# Mutating a nanobody against a cellobiose PTS IIA component

The target, the cellobiose-specific IIA component of the phosphotransferase system (PTS) from Malacoplasma iowae: MSFTYEKLAEVAFQIITFTGEAKSFAMLAIYAAKDKKFEEAKENIKKANENINKASEQHFDLIQKEASGETINVPLILMHAEDQLLSTQTLILMAEEMIDLHKKLAEK

The starting nanobody: EVQLVESGGGLVQAGGSLRLSCAASGSIFSSVLEGWYRQAPGKQRVVVASIESDESKWYSNSVKGRFTISRDNAKNTVYLQMNSLKPEDTAVYYCWLENGIGLVYWGQGTQVTVSS

This is the structural model for those sequences.
């Protein structure tokens, strides 16, 4: 059995929109840290992680199906979705480092 | 920054039609994907239809054959023509845009109510 383009595109759209939300929260976290609003920055990182977790669930569903023997012909839209998943995970890591940096700058 | 404004929602009887519009403004470009989600009361937001920059279109199974997505690039506007509407199509409809580097923008939503 193999997935249809319609099903794979649906998964891709879910990943893209969840990662887009996560990316926005990560940037808001950095901005909050620049304004010394560190509690707000932490809350935004939490929301970013919640969204990336939802995107990862969609990704794992495909991996389990492939591991059970189904053929997946990856459309370009799903490739874009996977690029955004990895890119956003990296952005969240960097946002956490930026928060730590701004905490150090705010201390004497 | 991109702003999206939906219009065209309203109350309609089952079997009727509505045309939703989503006008984009602001710092435009590199949009790769545009489309529509909907959220029924008490449910999660779900994807309804999308359109790529090359005019490739996708529809969820629940609306395929009844809804048509289209784009007018001169007006930076995406449309959702909704025909043969059913009460289960009742939801807040959100347009969305992804700008090619992963930033996603949402409209404020427009209510569509289909009465039996």
């Amino acid at each position: 059995m193999s997935f249809t383009y319609e099903k794979l595109a649906e998964v891709a759209f879910q990943i893209i929109t969840f990662t887009g939300e996560a990316k926005s929260f990560a940037m808001l976290a950095i901005y909050a840290a620049k304004d010394k609003k560190f509690e707000e920055a932490k809350e935004n990182i939490k929301k970013a992680n919640e969204n990336i977790n939802k995107a990862s669930e969609q990704h794992f569903d495909l991996i389990q199906k492939e591991a059970s023997g189904e053929t997946i012909n990856v459309p370009l839209i799903l490739m874009h979705a996977e690029d955004q998943l990895l890119s956003t995970q990296t952005l969240i890591l960097m946002a956490e480092e930026m928060i730590d940096l701004h905490k150090k700058l705010a201390e004497k | 920054e991109v702003q999206l404004v939906e219009s065209g929602g309203g109350l309609v009887q089952a079997g009727g039609s509505l045309r939703l519009s989503c006008a984009a403004s602001g710092s435009i470009f590199s949009s790769v994907l545009e489309g529509w989600y909907r959220q029924a009361p008490g449910k999660q937001r779900v994807v309804v239809a999308s359109i790529e920059s090359d005019e490739s279109k996708w529809y969820s199974n629940s609306v395929k054959g009844r809804f048509t997505i289209s784009r007018d690039n001169a007006k930076n506007t995406v449309y959702l023509q909704m025909n043969s509407l059913k009460p289960e199509d009742t939801a807040v409809y959100y347009c969305w845009l992804e700008n090619g580097i992963g930033l996603v923008y949402w409209g404020q939503g427009t209510q569509v109510t289909v009465s039996s």

The site was helical, with target F13, I16 and T17 at its center. Y5, E6, A9 and E10 lay to one side, G20, E21, K23, S24 and M27 to the other, and I77, H80 and Q84 alongside. Numbering is sequential along each chain, without an antibody scheme.

All structures and effects here are a model's predictions, plausible but untested by experiment. Each variant was built on and compared with the best design so far, called the template.

## L33F + I101L

With L33F + I101L, predicted binding was stronger, and this variant became the template. In CDR1, L33 had packed against target F13, I16 and I77; the new ring met F13, I77 and H80, a plausible fit among aromatic and greasy neighbors. In CDR3, I101 had only grazed target K23 and Q84, whereas the L101 backbone hydrogen-bonded to K23. Either mutation could have supplied the gain.

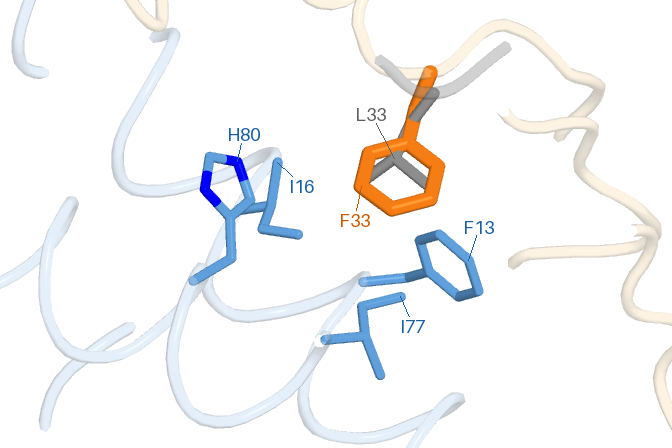
L33F beside target F13, I16, I77 and H80, with the old side chain gray, the new one orange and target residues blue. These views use one predicted model apiece and draw its polar contacts as dashes; some don't hold up in repeat predictions, and the text doesn't count them.

## W58F + L103F + V104A

W58F + L103F + V104A scored below the template. In CDR2, W58 had covered target Y5, A9, E10 and F13 and hydrogen-bonded to the E6 backbone; phenylalanine kept only A9 and F13. In CDR3, F103 extended from target K23 to M27 and L91, but A104 gave up valine's packing on I16, T17 and G20. The losses apparently outweighed that extra reach and a new salt bridge from binder R45 to target E21.

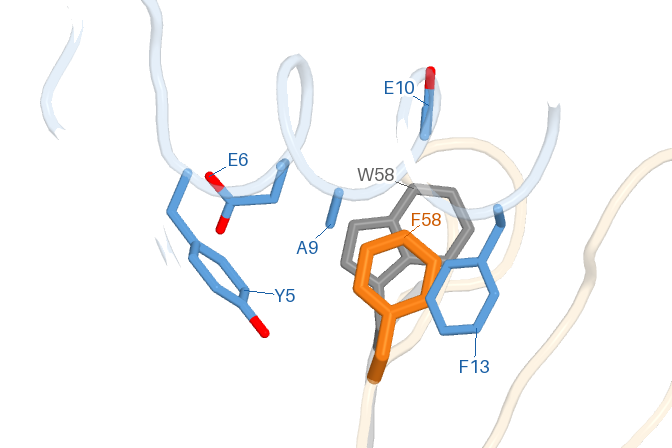
W58F with target Y5, E6, A9, E10 and F13.

## F33S + L101P + L103I + V104A

The calculation strongly disfavored F33S + L101P + L103I + V104A. Serine lost the hold of F33 on target F13, I77 and H80, and A104 retreated to G20, where it packed and made a backbone hydrogen bond. P101 still bonded to target K23, while I103 added S24 and M27. Thinner packing at the center was a likely cost.

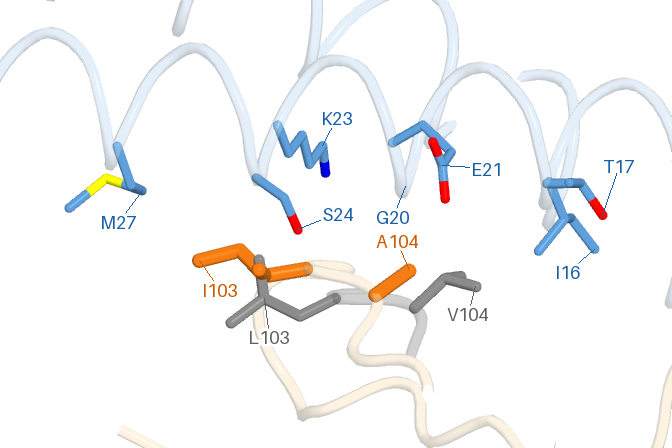
V104A and L103I along the target stretch from I16 to M27.

## F33L + W58S + Y59H + L101Q

F33L + W58S + Y59H + L101Q was a much poorer predicted binder. S58 merely brushed target E6 and A9, uncovering the surface under the tryptophan, and L33 lost target H80. H59 stayed peripheral, and Q101 kept the backbone bond to target K23. Removing both aromatic rings probably cost more than binder E52 gained at target Y5 and I77.

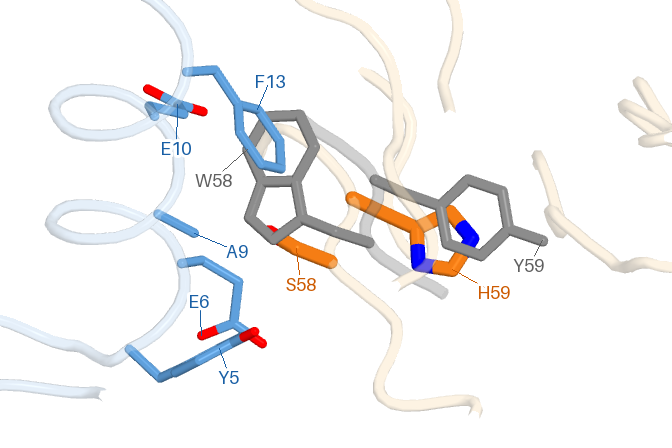
W58S and Y59H near target Y5, E6, A9, E10 and F13.

## F33S + Y59N + W96Q + L101W

F33S + Y59N + W96Q + L101W fell far below the template, and the model could not place it reliably. Binder F33 and W96 of CDR3 had both leaned on target F13, with W96 also covering I16 and T17. Polar replacements would suit this largely nonpolar patch poorly, though there were no trustworthy contacts to confirm it.

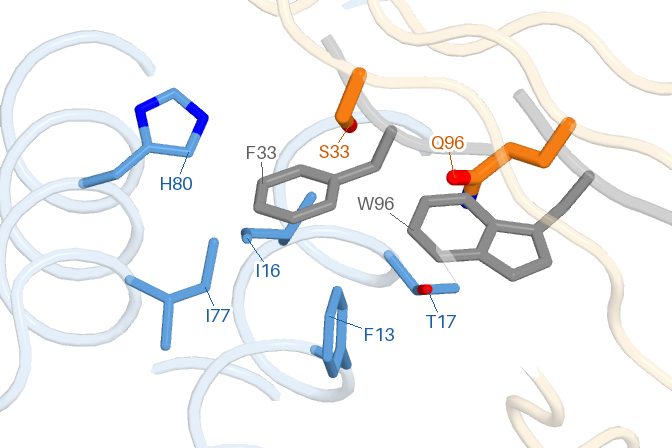
F33S and W96Q with target F13, I16, T17, I77 and H80.

## E98R + V104I

Predicted binding was far weaker for E98R + V104I, with no dependable docking position. In CDR3, E98 had packed on target I16 and H80 and hydrogen-bonded to H80; arginine reversed its charge and added length. Isoleucine may also have crowded the space valine filled against target G20.

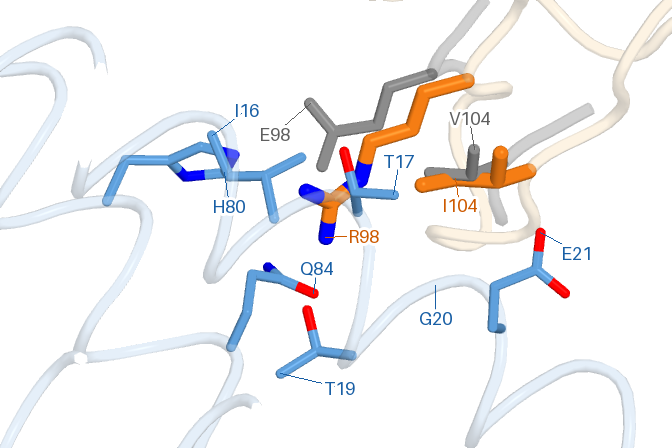
V104I and E98R near target I16, T17, G20, E21, H80 and Q84.

## E98N + L103F + V104N

E98N + L103F + V104N was a better predicted binder and took over as the template. N104 still packed on target G20, and it hydrogen-bonded to E21 and the T17 backbone. Because glycine leaves its helix exposed, a compact amide can plausibly lie close and reach these polar partners. F103 spread from target K23 onto S24 and M27, while N98 kept I16 but lost H80. L103F had also appeared in a losing variant, so it did not guarantee a gain.

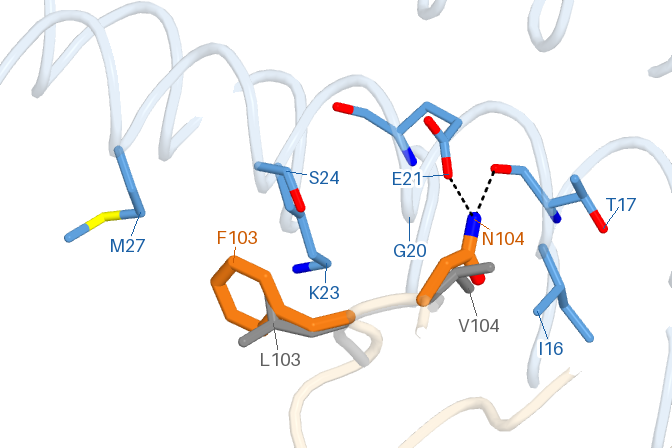
V104N and L103F with target I16, T17, G20, E21, K23, S24 and M27.

## F33H + E52L + N104H

The calculation ranked F33H + E52L + N104H far lower and gave it no convincing placement. Histidine put a more polar ring where F33 had met target F13, I16, I77 and H80, and a bulkier group where N104 had fitted against G20. Either could have hurt. E52, in CDR2, had only skimmed target I77.

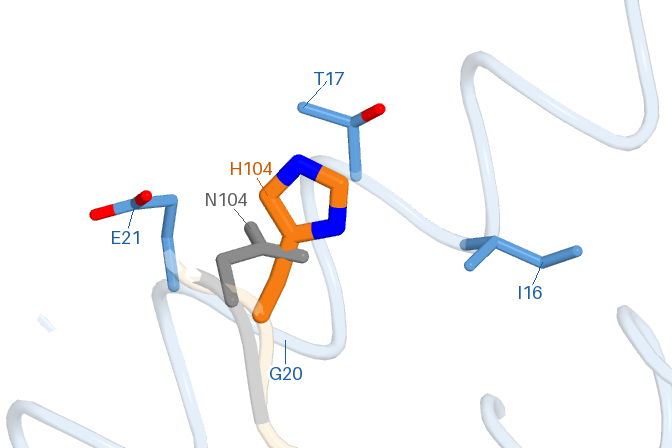
N104H beside target I16, T17, G20 and E21.

## S31I + W58F + N98Y + N104G

S31I + W58F + N98Y + N104G scored well below the template. Y98 gained packing and a hydrogen bond at target H80, F58 added target Y5 and E6, and I31 in CDR1 stayed off the interface. However, glycine erased the bonds N104 had made to target T17 and E21, and binder F33 lost I16 and H80, perhaps displaced by the tyrosine.

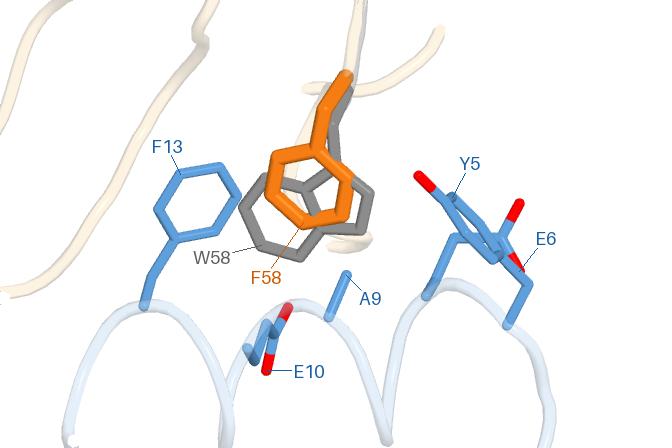
W58F against target Y5, E6, A9, E10 and F13.

## V32L + E52S + W58F + N104V

Predicted binding weakened with V32L + E52S + W58F + N104V. Valine kept the packing on target G20, but its side chain could not replace asparagine's hydrogen bonds. In CDR1, L32 settled on target H80, while binder F33 lost H80 and I16, and L101 lost its bond to K23. F58 added target E6, and S52 made no lasting contact. The losses around positions 33 and 104 resembled those of the previous variant.

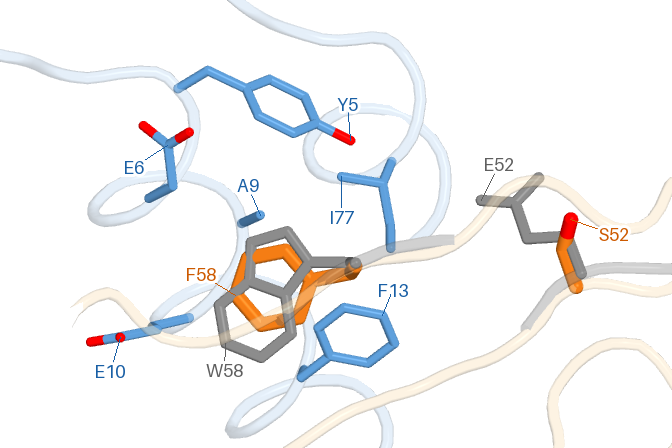
W58F and E52S with target Y5, E6, A9, E10, F13 and I77.

## V32I + Y59V + G102L

V32I + Y59V + G102L was heavily disfavored, and its binding geometry was unresolved. All three original residues had touched the target only lightly, so contacts did not explain the drop. G102 lay near target G20, K23 and Q84, where CDR3 may have needed glycine's small size or flexibility.

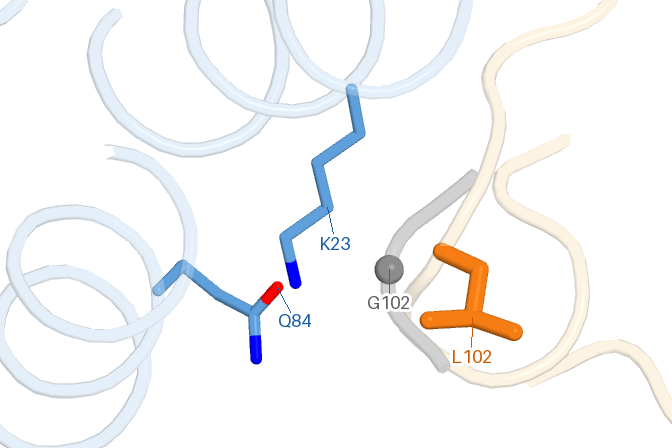
G102L near target K23 and Q84.

## V32N + S50R + E52Y + W96G

V32N + S50R + E52Y + W96G made a far poorer predicted binder that the model could not dock with confidence. S50 in CDR2 had sat against target F13, where a long, charged arginine might not fit. Glycine meanwhile removed the W96 ring from target F13 and I16. Both mutations plausibly disrupted the same central patch.

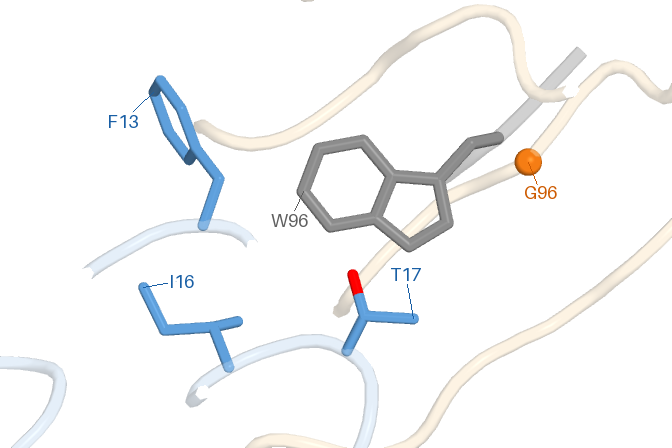
W96G with target F13, I16 and T17.

## F29S + S31V + V32N + W58F

The calculation favored F29S + S31V + V32N + W58F, which became the template. F58 retained tryptophan's packing on target A9, E10 and F13 and added E6. CDR1 positions 29 and 31 had no stable target contact before or after, N32 still just brushed target H80, and binder N98 loosened from I16. These contacts explained little, especially as W58F had also featured in losing variants.

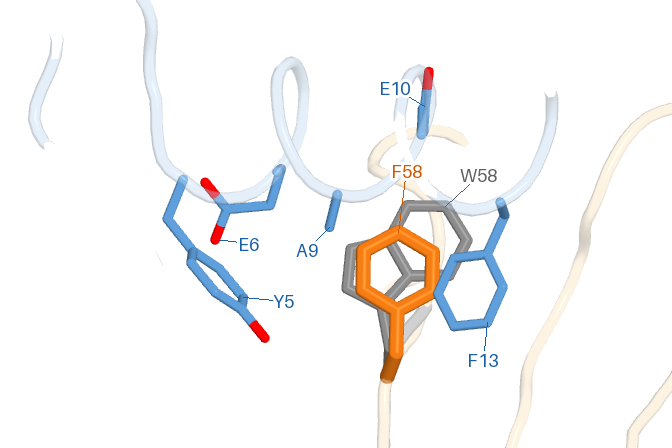
W58F alongside target Y5, E6, A9, E10 and F13.

## F58Y + Y59N + N98A + L101V

With F58Y + Y59N + N98A + L101V, predicted binding was much weaker. Y58 held target A9 and F13 but lost E6 and E10, perhaps because its hydroxyl shifted the ring. N59 and A98 dropped faint contacts with target E6 and I16, respectively, and V101 kept the backbone bond to K23. The changes seemed modest for so large a fall.

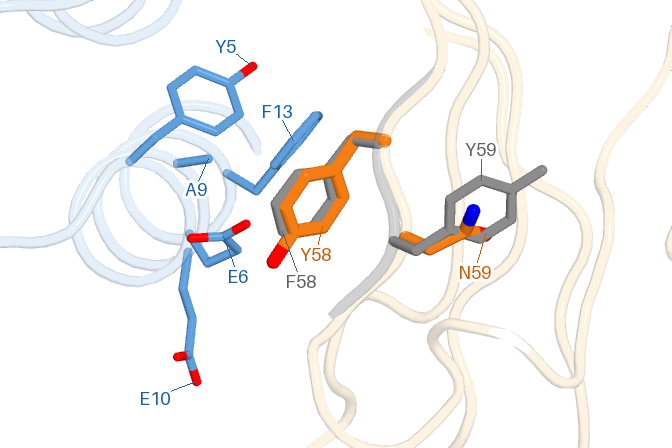
F58Y and Y59N near target Y5, E6, A9, E10 and F13.

## F33I + F103Y

F33I + F103Y scored below the template. Y103 covered target K23, S24 and M27 just as phenylalanine had, but I33 only grazed F13, I16, I77 and H80. That pointed to position 33, where the shorter, branched side chain seemed unable to span the patch.

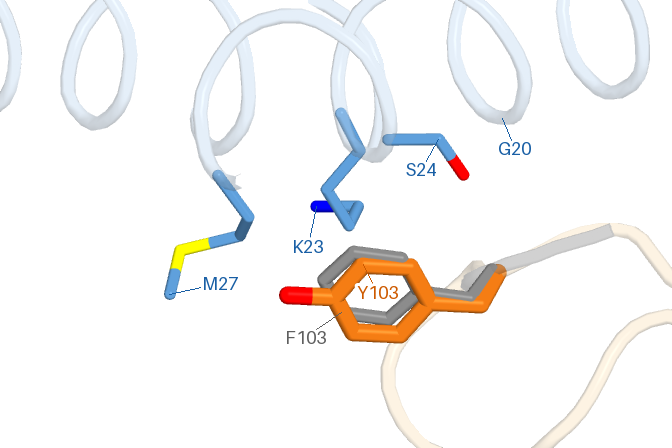
F103Y with target G20, K23, S24 and M27.

## E52Q + F58Y + F103S

E52Q + F58Y + F103S was a poorer predicted binder. Serine gave up the ring's packing on target K23, S24 and M27, and Y58 again lost E6 and E10. Q52 remained marginal. Binder N104 gained backbone bonds to target G20 and S24, but these apparently did not offset the lost packing and the broken bond from binder Y37 to the F13 backbone.

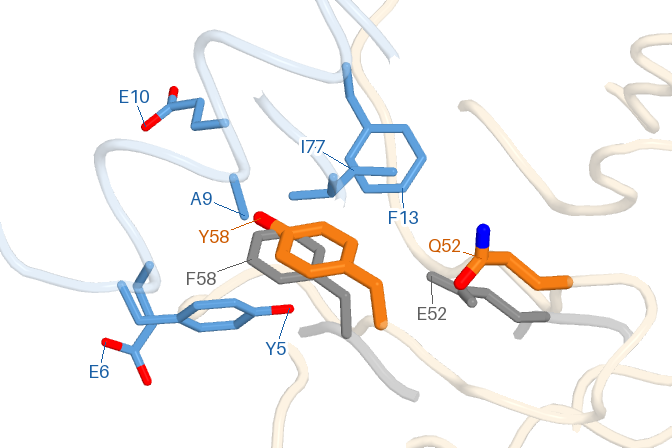
F58Y and E52Q with target Y5, E6, A9, E10, F13 and I77.

## F58T + L101S + N104Y

F58T + L101S + N104Y was strongly disfavored and had no reliable bound arrangement. Threonine removed the ring lying across target E6, A9, E10 and F13, and tyrosine was probably too large for the niche N104 had occupied at G20. Serine could in principle have kept the L101 backbone bond to target K23.

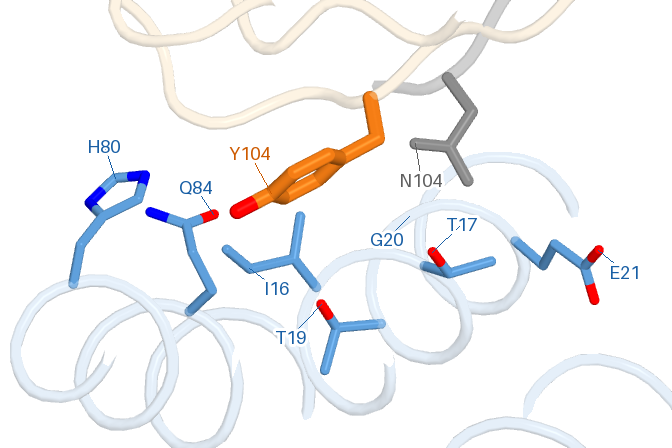
N104Y near target I16, T17, G20, E21, H80 and Q84.

## What the predictions favor against this target

The best design overall: EVQLVESGGGLVQAGGSLRLSCAASGSISSVNFEGWYRQAPGKQRVVVASIESDESKFYSNSVKGRFTISRDNAKNTVYLQMNSLKPEDTAVYYCWLNNGLGFNYWGQGTQVTVSS

It carried F29S + S31V + V32N + L33F + W58F + E98N + I101L + L103F + V104N and scored far above the start, with moderate confidence in its modelled interface.

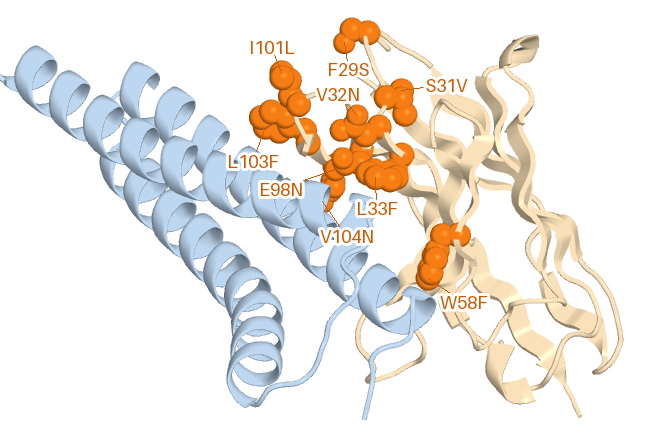
The final complex, with the target pale blue, the binder pale orange and side chains that differ from the start as orange spheres.

Mutations always came in groups, so individual preferences are inferences. The predictions favored surrounding target F13 with binder aromatics: F33 reaching to I16, I77 and H80, W96 covering I16, and F58, or tryptophan, extending over A9 and E10. Small S50 and V47 filled in beside them. In the binder's framework, Y37 hydrogen-bonded to target T17 and the F13 backbone, W106 bonded to E21, and K64 formed a salt bridge with E6.

Farther along the helix, the calculation favored compact, polar N104 over target G20, bonding to T17 and E21, and a ring at binder position 103 across K23, S24 and M27. Position 101 bonded to target K23 through its backbone, which several side chains allowed.

The predictions argued against small or polar replacements at binder positions 33, 58 and 96, tyrosine at 58, and either bulk or a side chain smaller than asparagine or valine at 104. More tentatively, they disfavored arginine at 50 or 98 and leucine in place of G102.